The binder covers an acid-rich helix of its target, the loop that follows it, the nearby N-terminus and the edge of a strand. The target is a bacterial RelE/ParE family toxin from a type II toxin-antitoxin system, and the binder is an antibody Fv.

Target sequence: MEFIEFSHFAKNLSLLGDDDEYLDLQLHLMERPESGAVIPGSGGLRKLRWAGSGRGKRGGLRLIYYYVTAEGQILLLHLYAKNEMEDLDSQMTRQLKQLVTEHLV

Starting design: VH: QVQLVQSGAEVKKTGSSVKVSCKASGYSVNDLIFHWVRQAPGQALEWMGHFVPLFGKAKYNDKFKGRVTLTVDRSMSTAYMELSSLRSEDTAMYYCKTVFNFIDYWGQGTMVTVSS VL: DIVMTQSPDSLAVSLGERATINCKSSQSLSGYVAGYNYLTWYQQKPGQPPKLLIYWASTRASGVPDRFSGSGSGTDFTLTISSLQAEDVAVYYCQNYSYRTNTFGQGTKVEIK

Here is the predicted structure of the unmutated complex.
Amino acid sequence: MEFIEFSHFAKNLSLLGDDDEYLDLQLHLMERPESGAVIPGSGGLRKLRWAGSGRGKRGGLRLIYYYVTAEGQILLLHLYAKNEMEDLDSQMTRQLKQLVTEHLV
Amino acid sequence: QVQLVQSGAEVKKTGSSVKVSCKASGYSVNDLIFHWVRQAPGQALEWMGHFVPLFGKAKYNDKFKGRVTLTVDRSMSTAYMELSSLRSEDTAMYYCKTVFNFIDYWGQGTMVTVSS
Amino acid sequence: DIVMTQSPDSLAVSLGERATINCKSSQSLSGYVAGYNYLTWYQQKPGQPPKLLIYWASTRASGVPDRFSGSGSGTDFTLTISSLQAEDVAVYYCQNYSYRTNTFGQGTKVEIK
């Protein structure tokens, strides 16, 4: 399993609080890579609701990722707080789909 | 389909060490987390620790006070559990286990018998 | 450390009747994935490795019969076998399964009355 951090995820990585919470997220995805719900019309982007440990800086996070089953890769595309964005808008969805497409080429 | 095949039963003397192997197949070892669980005869399951090959990190149950070492040989696709300074109460069935896509995969178990 | 306490230690139930096993944790098992609890149920028969029944407190593992169900949240959890079958005679374990801690309950032996 390989984790690939994209800019929208990397910019917001501190929302996870500490390195141990990020490790917990990675371990979760290693064991359950298909736990996030597929976003309709997104070409396979998945959304995972991440509550956090309660010890991090924020709870109520949303992770947008893509699982490349053939390669054993997790593309960490976006991380944001639920109060900033309830649903991914169509423009962001298109951007993230394009990033996935370019990665798979 | 992940498969875990463990090494054979061992009889050991008090004070020695044992190293149990767990060969994984059907999936890349970098994509797996290896848990080790033991069970003394007639007793409850006891988690010993896990090893994460991707990060080269282990976490241990403090009960073992540094007597357990978990490793993975990536080239052999094999996880190892080494338990040192064996005591009679270490007589148990030792299991390796991994989880992938909501499915648990368990090795067949390795009986370790410790006698003086 | 999280302590997992099961009750009862053993349980005798007539064929076709309901079996109920309780598991209590010393700390909340509400997990990082919102809406899920890091509570797992295992079935173990003599001479076999444990078999996963329920994960995330209430989600039945693939291939597990509908008569098995899990419920509860936080610190109090229940495994229910709605209609006990002969093949359900086993020891059942709850487990806190998280990325930082892993603790099994002491087990509950289920027998036919």

Binder residues carry H: or L: for the heavy or light chain, and target residues have no prefix. Numbering runs sequentially along each chain rather than by an antibody scheme. Every structure and every change in binding here is computed by a model, not measured. The starting design is our first running best.

Take L:W56D, in CDR-L2, where the tryptophan lies against H28 and R32. If this variant were built, would it beat the running best?

Result: Probably not; they are predicted to be even. The aspartate finds no lasting partner, while L:Y36 gains a hydrogen bond to R32, which may offset the loss of the ring.

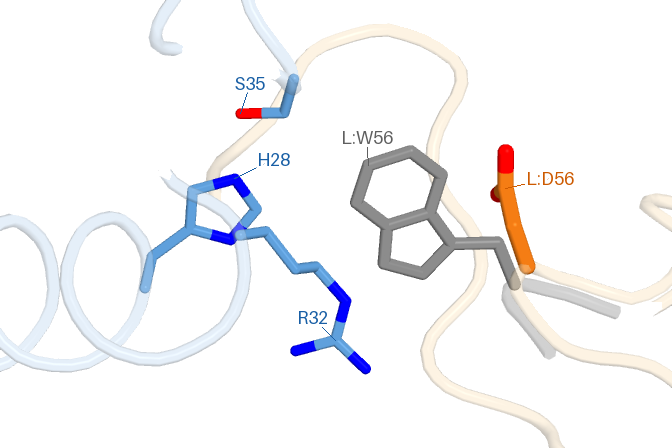
L:W56D near H28, R32 and S35, with the old side chain gray, the new one orange and target residues blue. Only one of the repeated predictions is pictured each time, with dashes for its possible hydrogen bonds; some don't hold up in repeat predictions, and the text doesn't count them.

In CDR-H3, H:N101 hydrogen-bonds to E34 and pairs backbone to backbone with E31. Is H:N101L an improvement or a regression?

Result: A predicted regression. The model cannot place this complex with confidence, so there are no new contacts to read. Leucine's side chain cannot hydrogen-bond, and plausibly suits this acidic spot poorly.

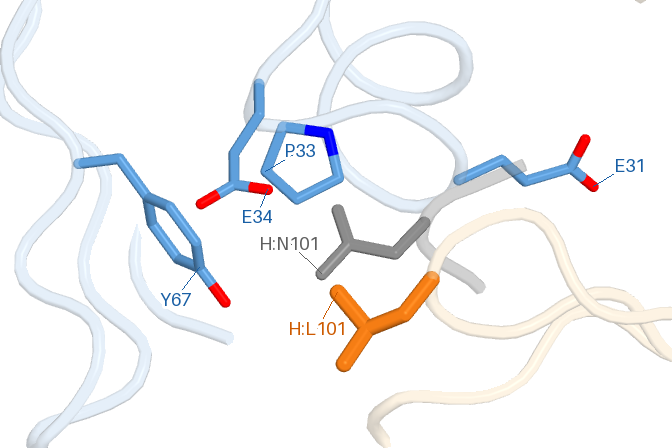
H:N101L with E31, P33, E34 and Y67.

H:N30, in CDR-H1, only grazes the target's M30. Is H:N30F likely to strengthen binding?

Result: No, it is predicted to be neutral. The ring makes no persistent contact, so its extra hydrophobic surface seems to go unused.

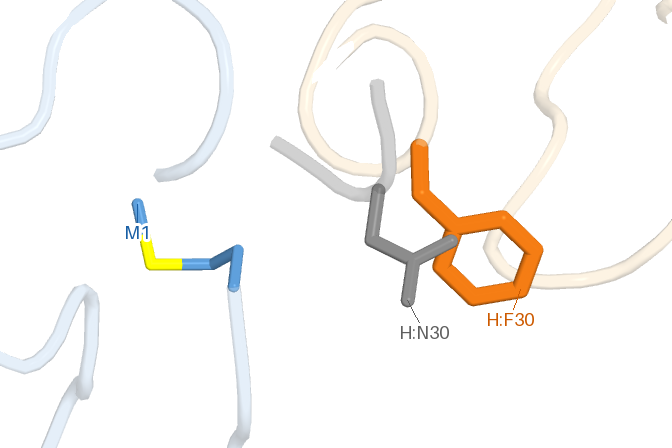
H:N30F beside M1.

H:F55, in CDR-H2, rests on F3, L23 and Q26. Would the H:F55V variant outcompete the running best?

Result: Plausibly not; in the model they look evenly matched. Valine just brushes L23, and H:N101 picks up packing against E34. The ring appears less important than its contacts suggest.

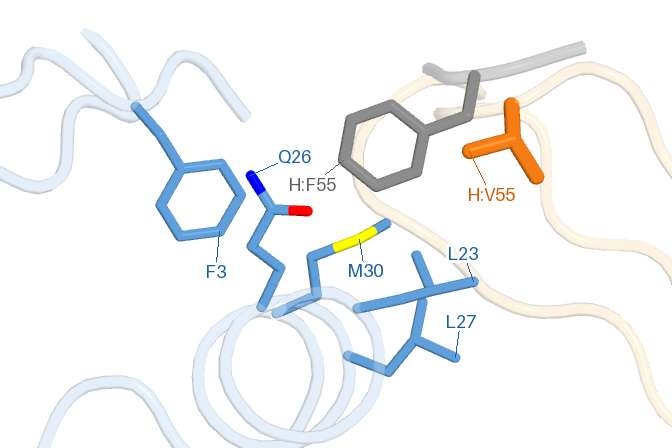
H:F55V with F3, L23, Q26, L27 and M30.

In CDR-L1, L:Y32 hydrogen-bonds to D24, lies against D24, W50, G52 and S53, and pairs with the backbone of A51. Is binding better after L:Y32W, or not?

Result: Not better; predicted binding is about the same. Tryptophan gives up the D24 hydrogen bond, keeps the rest and reaches E21. The tyrosine hydroxyl seems dispensable.

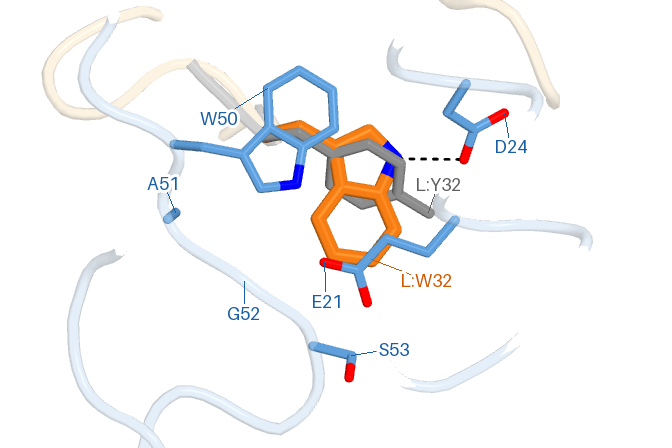
L:Y32W with E21, D24, W50 and A51 to S53.

L:Y97, in CDR-L3, leans on E31 and hydrogen-bonds to it. Would an L:Y97K variant beat the running best?

Result: Probably not; it is predicted to fall far short, and no reliable bound arrangement emerges. Lysine might seem a natural partner for glutamate, but a flexible, charged chain probably cannot replace a rigid ring that holds its hydroxyl in position.

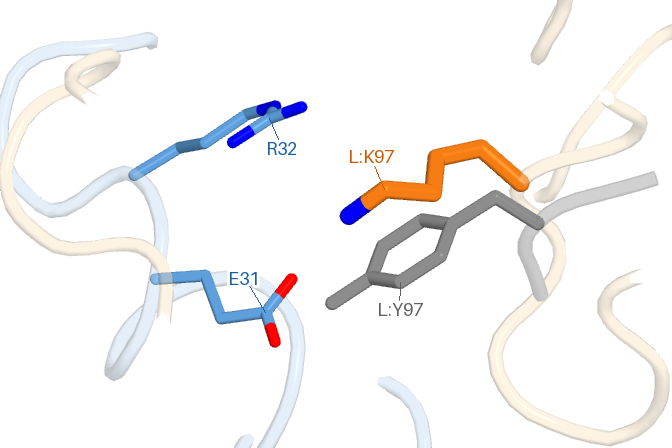
L:Y97K near E31 and R32.

Back to H:N30 and its glancing contact with M30. Is H:N30I an improvement or a regression?

Result: Neither; it is computed to be on par. Isoleucine also only skims M30, while H:N101 gains packing against E34. This position probably lies too near the rim to matter much.

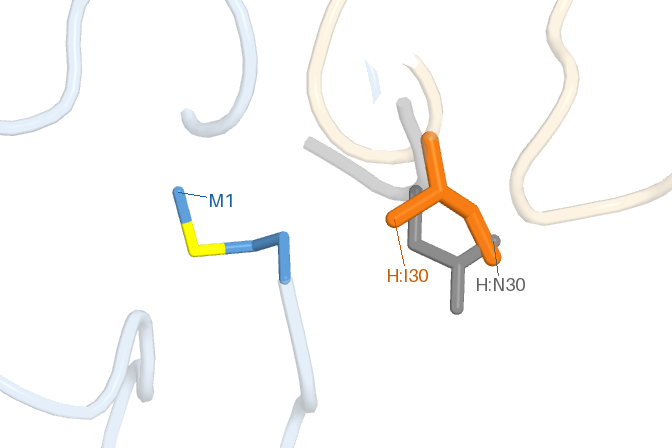
H:N30I beside M1.

L:Y32V puts a small branched residue in place of the ring that spans D24 and W50 to S53. Is it likely to strengthen binding?

Result: No, the prediction is neutral. Valine lets go of D24 and S53, still touches W50 and G52, and makes backbone hydrogen bonds to A51 and G52. Since tyrosine, tryptophan and valine all serve, backbone pairing probably matters more here than side-chain size.

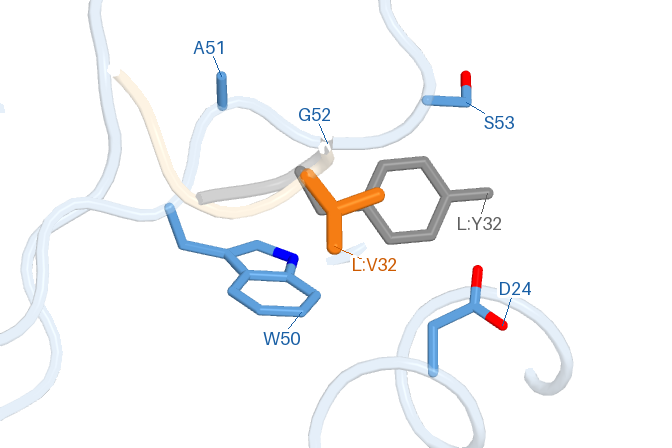
L:Y32V with D24, W50 and A51 to S53.

H:D31, in CDR-H1, sits against M1 and hydrogen-bonds to its backbone. Would H:D31T outcompete the running best?

Result: Yes, it is predicted to win by a large margin, and it becomes the running best. Threonine stays against M1, though without the hydrogen bond in this model. The contacts alone do not explain the gain; perhaps a neutral residue is cheaper to bury beside methionine than a carboxylate.

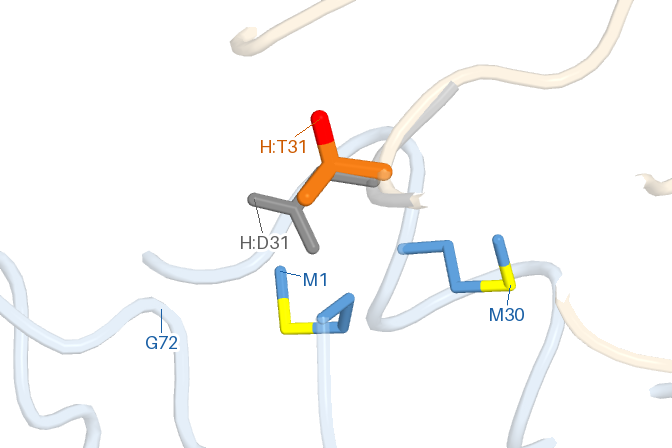
H:D31T with M1, M30 and G72.

L:V33, in CDR-L1, nestles among H28, L48 and W50. Is binding better after L:V33I, or not?

Result: It is predicted to be worse. Isoleucine touches the same residues, but the neighbouring L:Y32 loses a backbone hydrogen bond to G52 that it makes in the running best. The extra carbon may nudge the loop out of a snug fit.

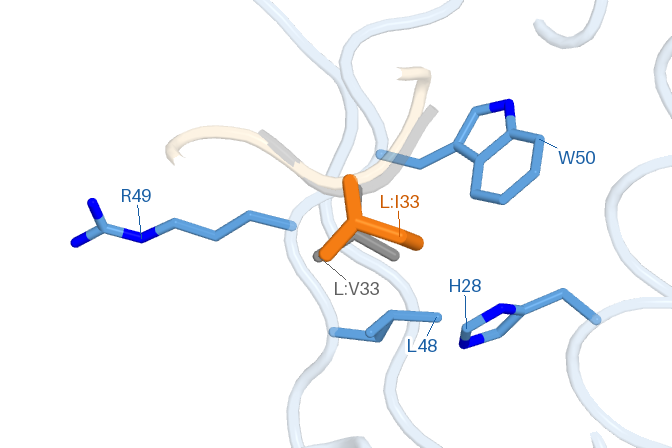
L:V33I with H28, L48, R49 and W50.

L:N102, in CDR-L3, has no regular contact with the target. If L:N102Q were built, would it beat the running best?

Result: Most likely yes, says the model, and the swap is carried forward alongside H:D31T. Glutamine makes no lasting contact either. The only new feature is L:R100 approaching the like-charged R55, which cannot explain a gain, so the effect may be indirect, through loop shape.

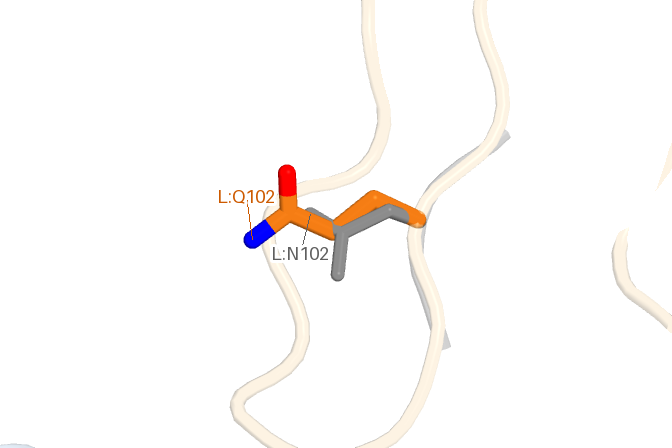
L:N102Q, with no target residue close enough to be drawn.

L:Y99, also in CDR-L3, covers L27 and H28 and hydrogen-bonds to H28. Is L:Y99N an improvement or a regression?

Result: A regression, as modelled. Asparagine touches and hydrogen-bonds to D24 instead, and L:R100 loses its E21 salt bridge and its packing against D24. H:N101 gains contact with P33, but that apparently cannot make up for uncovering L27 and H28.

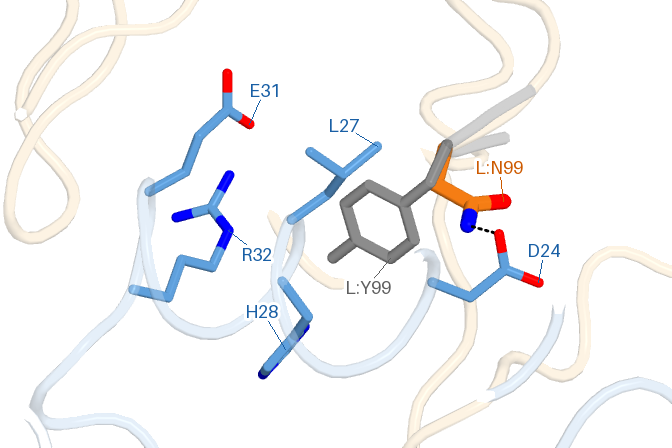
L:Y99N with D24, L27, H28, E31 and R32.

L:Y99P replaces the same tyrosine, over L27 and H28, with a compact, rigid residue. Is it likely to strengthen binding?

Result: No, it is expected to weaken it. Proline touches only D24, and H:N101 again meets P33. Both replacements abandon L27 and H28, suggesting that this position needs tyrosine's reach.

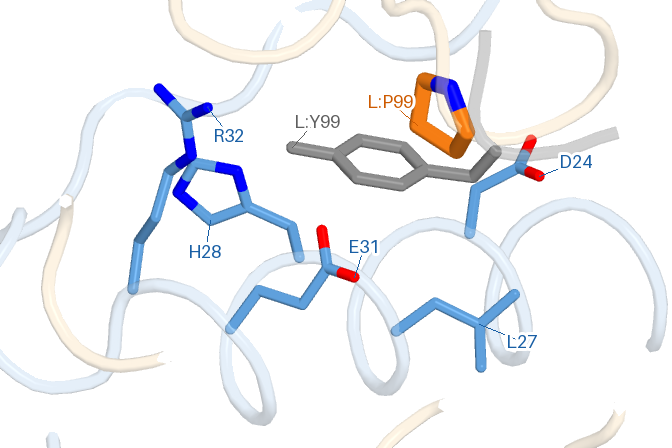
L:Y99P with D24, L27, H28, E31 and R32.

Next door, L:R100 lies along D20 and D24, forms salt bridges with E21 and D24, and sits near R55. Would L:R100N outcompete the running best?

Result: No, it is predicted to lose heavily. Asparagine scarcely reaches D24, and L:Y99 loses its hydrogen bond to H28, although L:W56 gains contact with R32. The short side chain probably gives up arginine's grip without finding another.

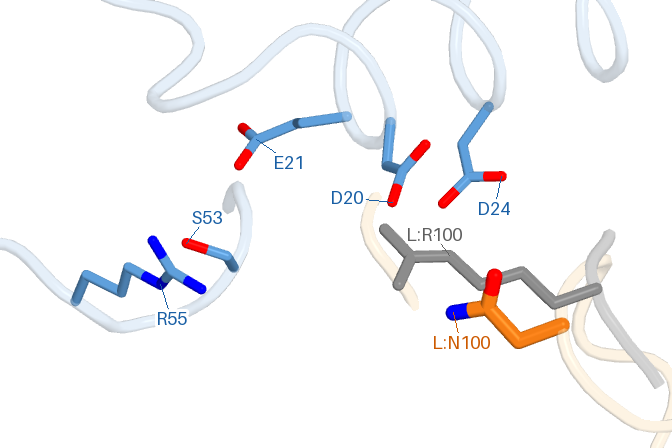
L:R100N with D20, E21, D24, S53 and R55.

H:N101L returns, now on top of H:D31T + L:N102Q, where the asparagine still bonds to E34 and the backbone of E31. Is binding better, or not?

Result: Not better; it is predicted to be far worse. Leucine loses both bonds and lies against Y67. New contacts appear elsewhere, with E34, H28 and R32, but H:F100 leaves P33, L:Y99 loses its H28 bond and L:R100 its E21 salt bridge. Such widespread change suggests that the asparagine helps seat the whole Fv.

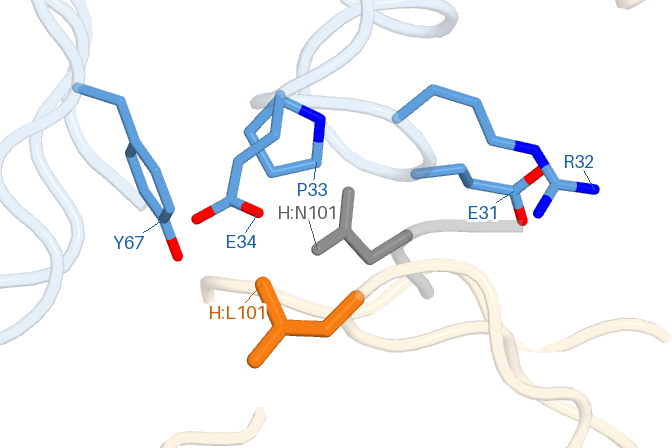
H:N101L with E31 to E34 and Y67.

L:Y38, in CDR-L1, hydrogen-bonds to H28 in the running best. Would an L:Y38D variant beat it?

Result: Most likely yes; predicted binding improves, and this swap is kept too. Aspartate has no stable contact with the target, so the contacts leave the gain unexplained. Removing a bulky ring may ease crowding around H28.

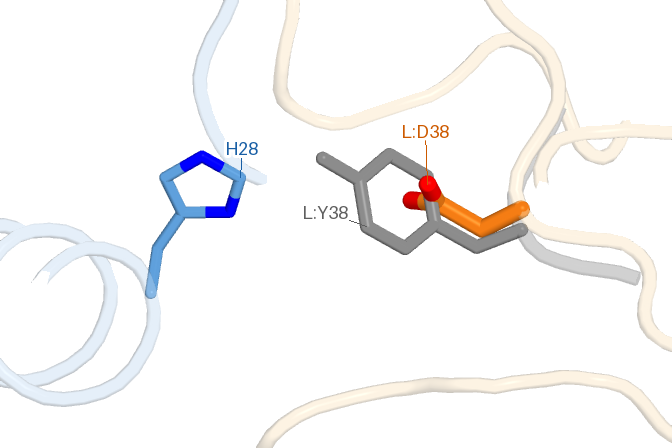
L:Y38D near H28.

L:A34, in the same loop, touches R49 and pairs with its backbone. Is L:A34W an improvement or a regression?

Result: Neither; the model puts it on par. Tryptophan keeps both interactions and adds none, which suggests that the backbone does the work here too.

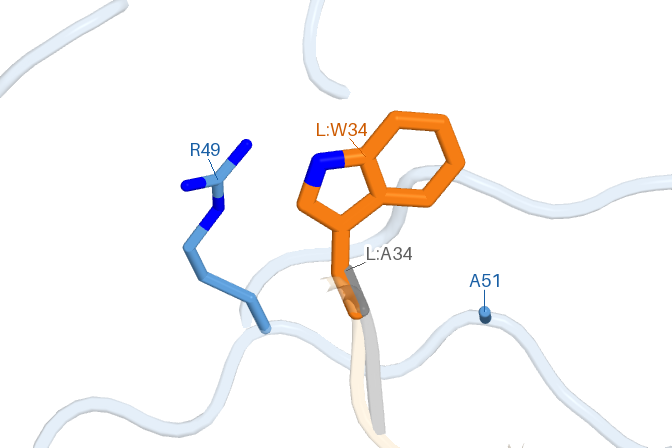
L:A34W with R49 and A51.

In the running best, L:R100 rests on D24 and forms salt bridges with E21 and D24. Is L:R100Y likely to strengthen binding?

Result: No, it is predicted to be neutral, so arginine stays. Tyrosine lies against R55 and hydrogen-bonds to the backbone of S53. Elsewhere, L:Y32 gains a hydrogen bond to D24, and L:Y99 and H:F102 gain bonds to E31, while L:Y99 loses its H28 bond and L:V33 leaves W50. Set beside asparagine, this suggests that the charge is replaceable if the side chain is long enough to find other partners.

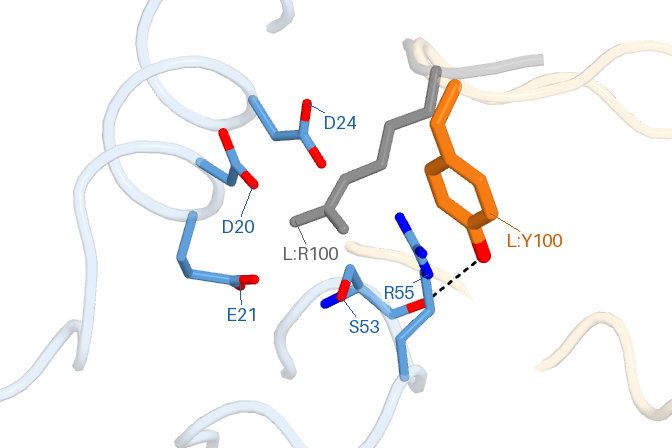
L:R100Y with D20, E21, D24, S53 and R55.

The best design overall is H:D31T + L:N102Q + L:Y38D. It is predicted to bind far better than the start, and in its confidently modelled interface H:T31 does hydrogen-bond to the backbone of M1.

Final design: VH: QVQLVQSGAEVKKTGSSVKVSCKASGYSVNTLIFHWVRQAPGQALEWMGHFVPLFGKAKYNDKFKGRVTLTVDRSMSTAYMELSSLRSEDTAMYYCKTVFNFIDYWGQGTMVTVSS VL: DIVMTQSPDSLAVSLGERATINCKSSQSLSGYVAGYNDLTWYQQKPGQPPKLLIYWASTRASGVPDRFSGSGSGTDFTLTISSLQAEDVAVYYCQNYSYRTQTFGQGTKVEIK

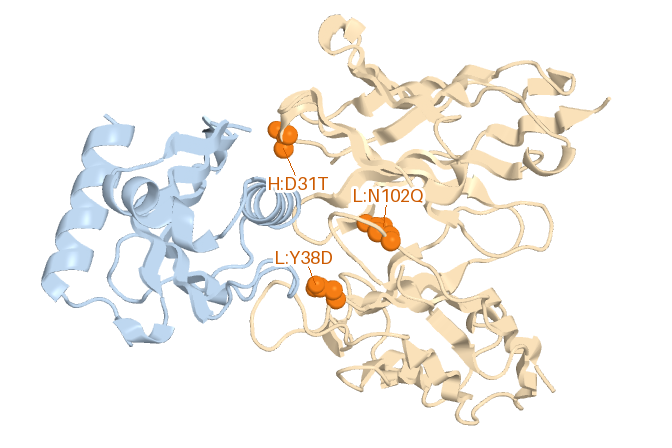
The whole final complex, with the target pale blue, the binder pale orange and the side chains that differ from the start as orange spheres.

So what does this target want? The predictions favor a polar grip on E31 and E34, with asparagine at H:N101 and tyrosine at L:Y97. Along the helix they favor tyrosine at L:Y99, over L27 and H28, and a long side chain at L:R100, either arginine reaching E21 and D24 or tyrosine reaching S53 and R55. At the strand edge they favor keeping the backbone pairing of L:Y32 and L:A34, whose side chains can vary, with valine between them at L:V33.

They also favor threonine over aspartate beside M1, glutamine at L:102 and aspartate at L:38, though the reasons remain uncertain. H:N30, H:F55 and L:W56 tolerate the swaps tried. The ones to avoid, on these predictions, are leucine at H:N101, lysine at L:Y97, isoleucine at L:V33 and short side chains at L:Y99 or L:R100.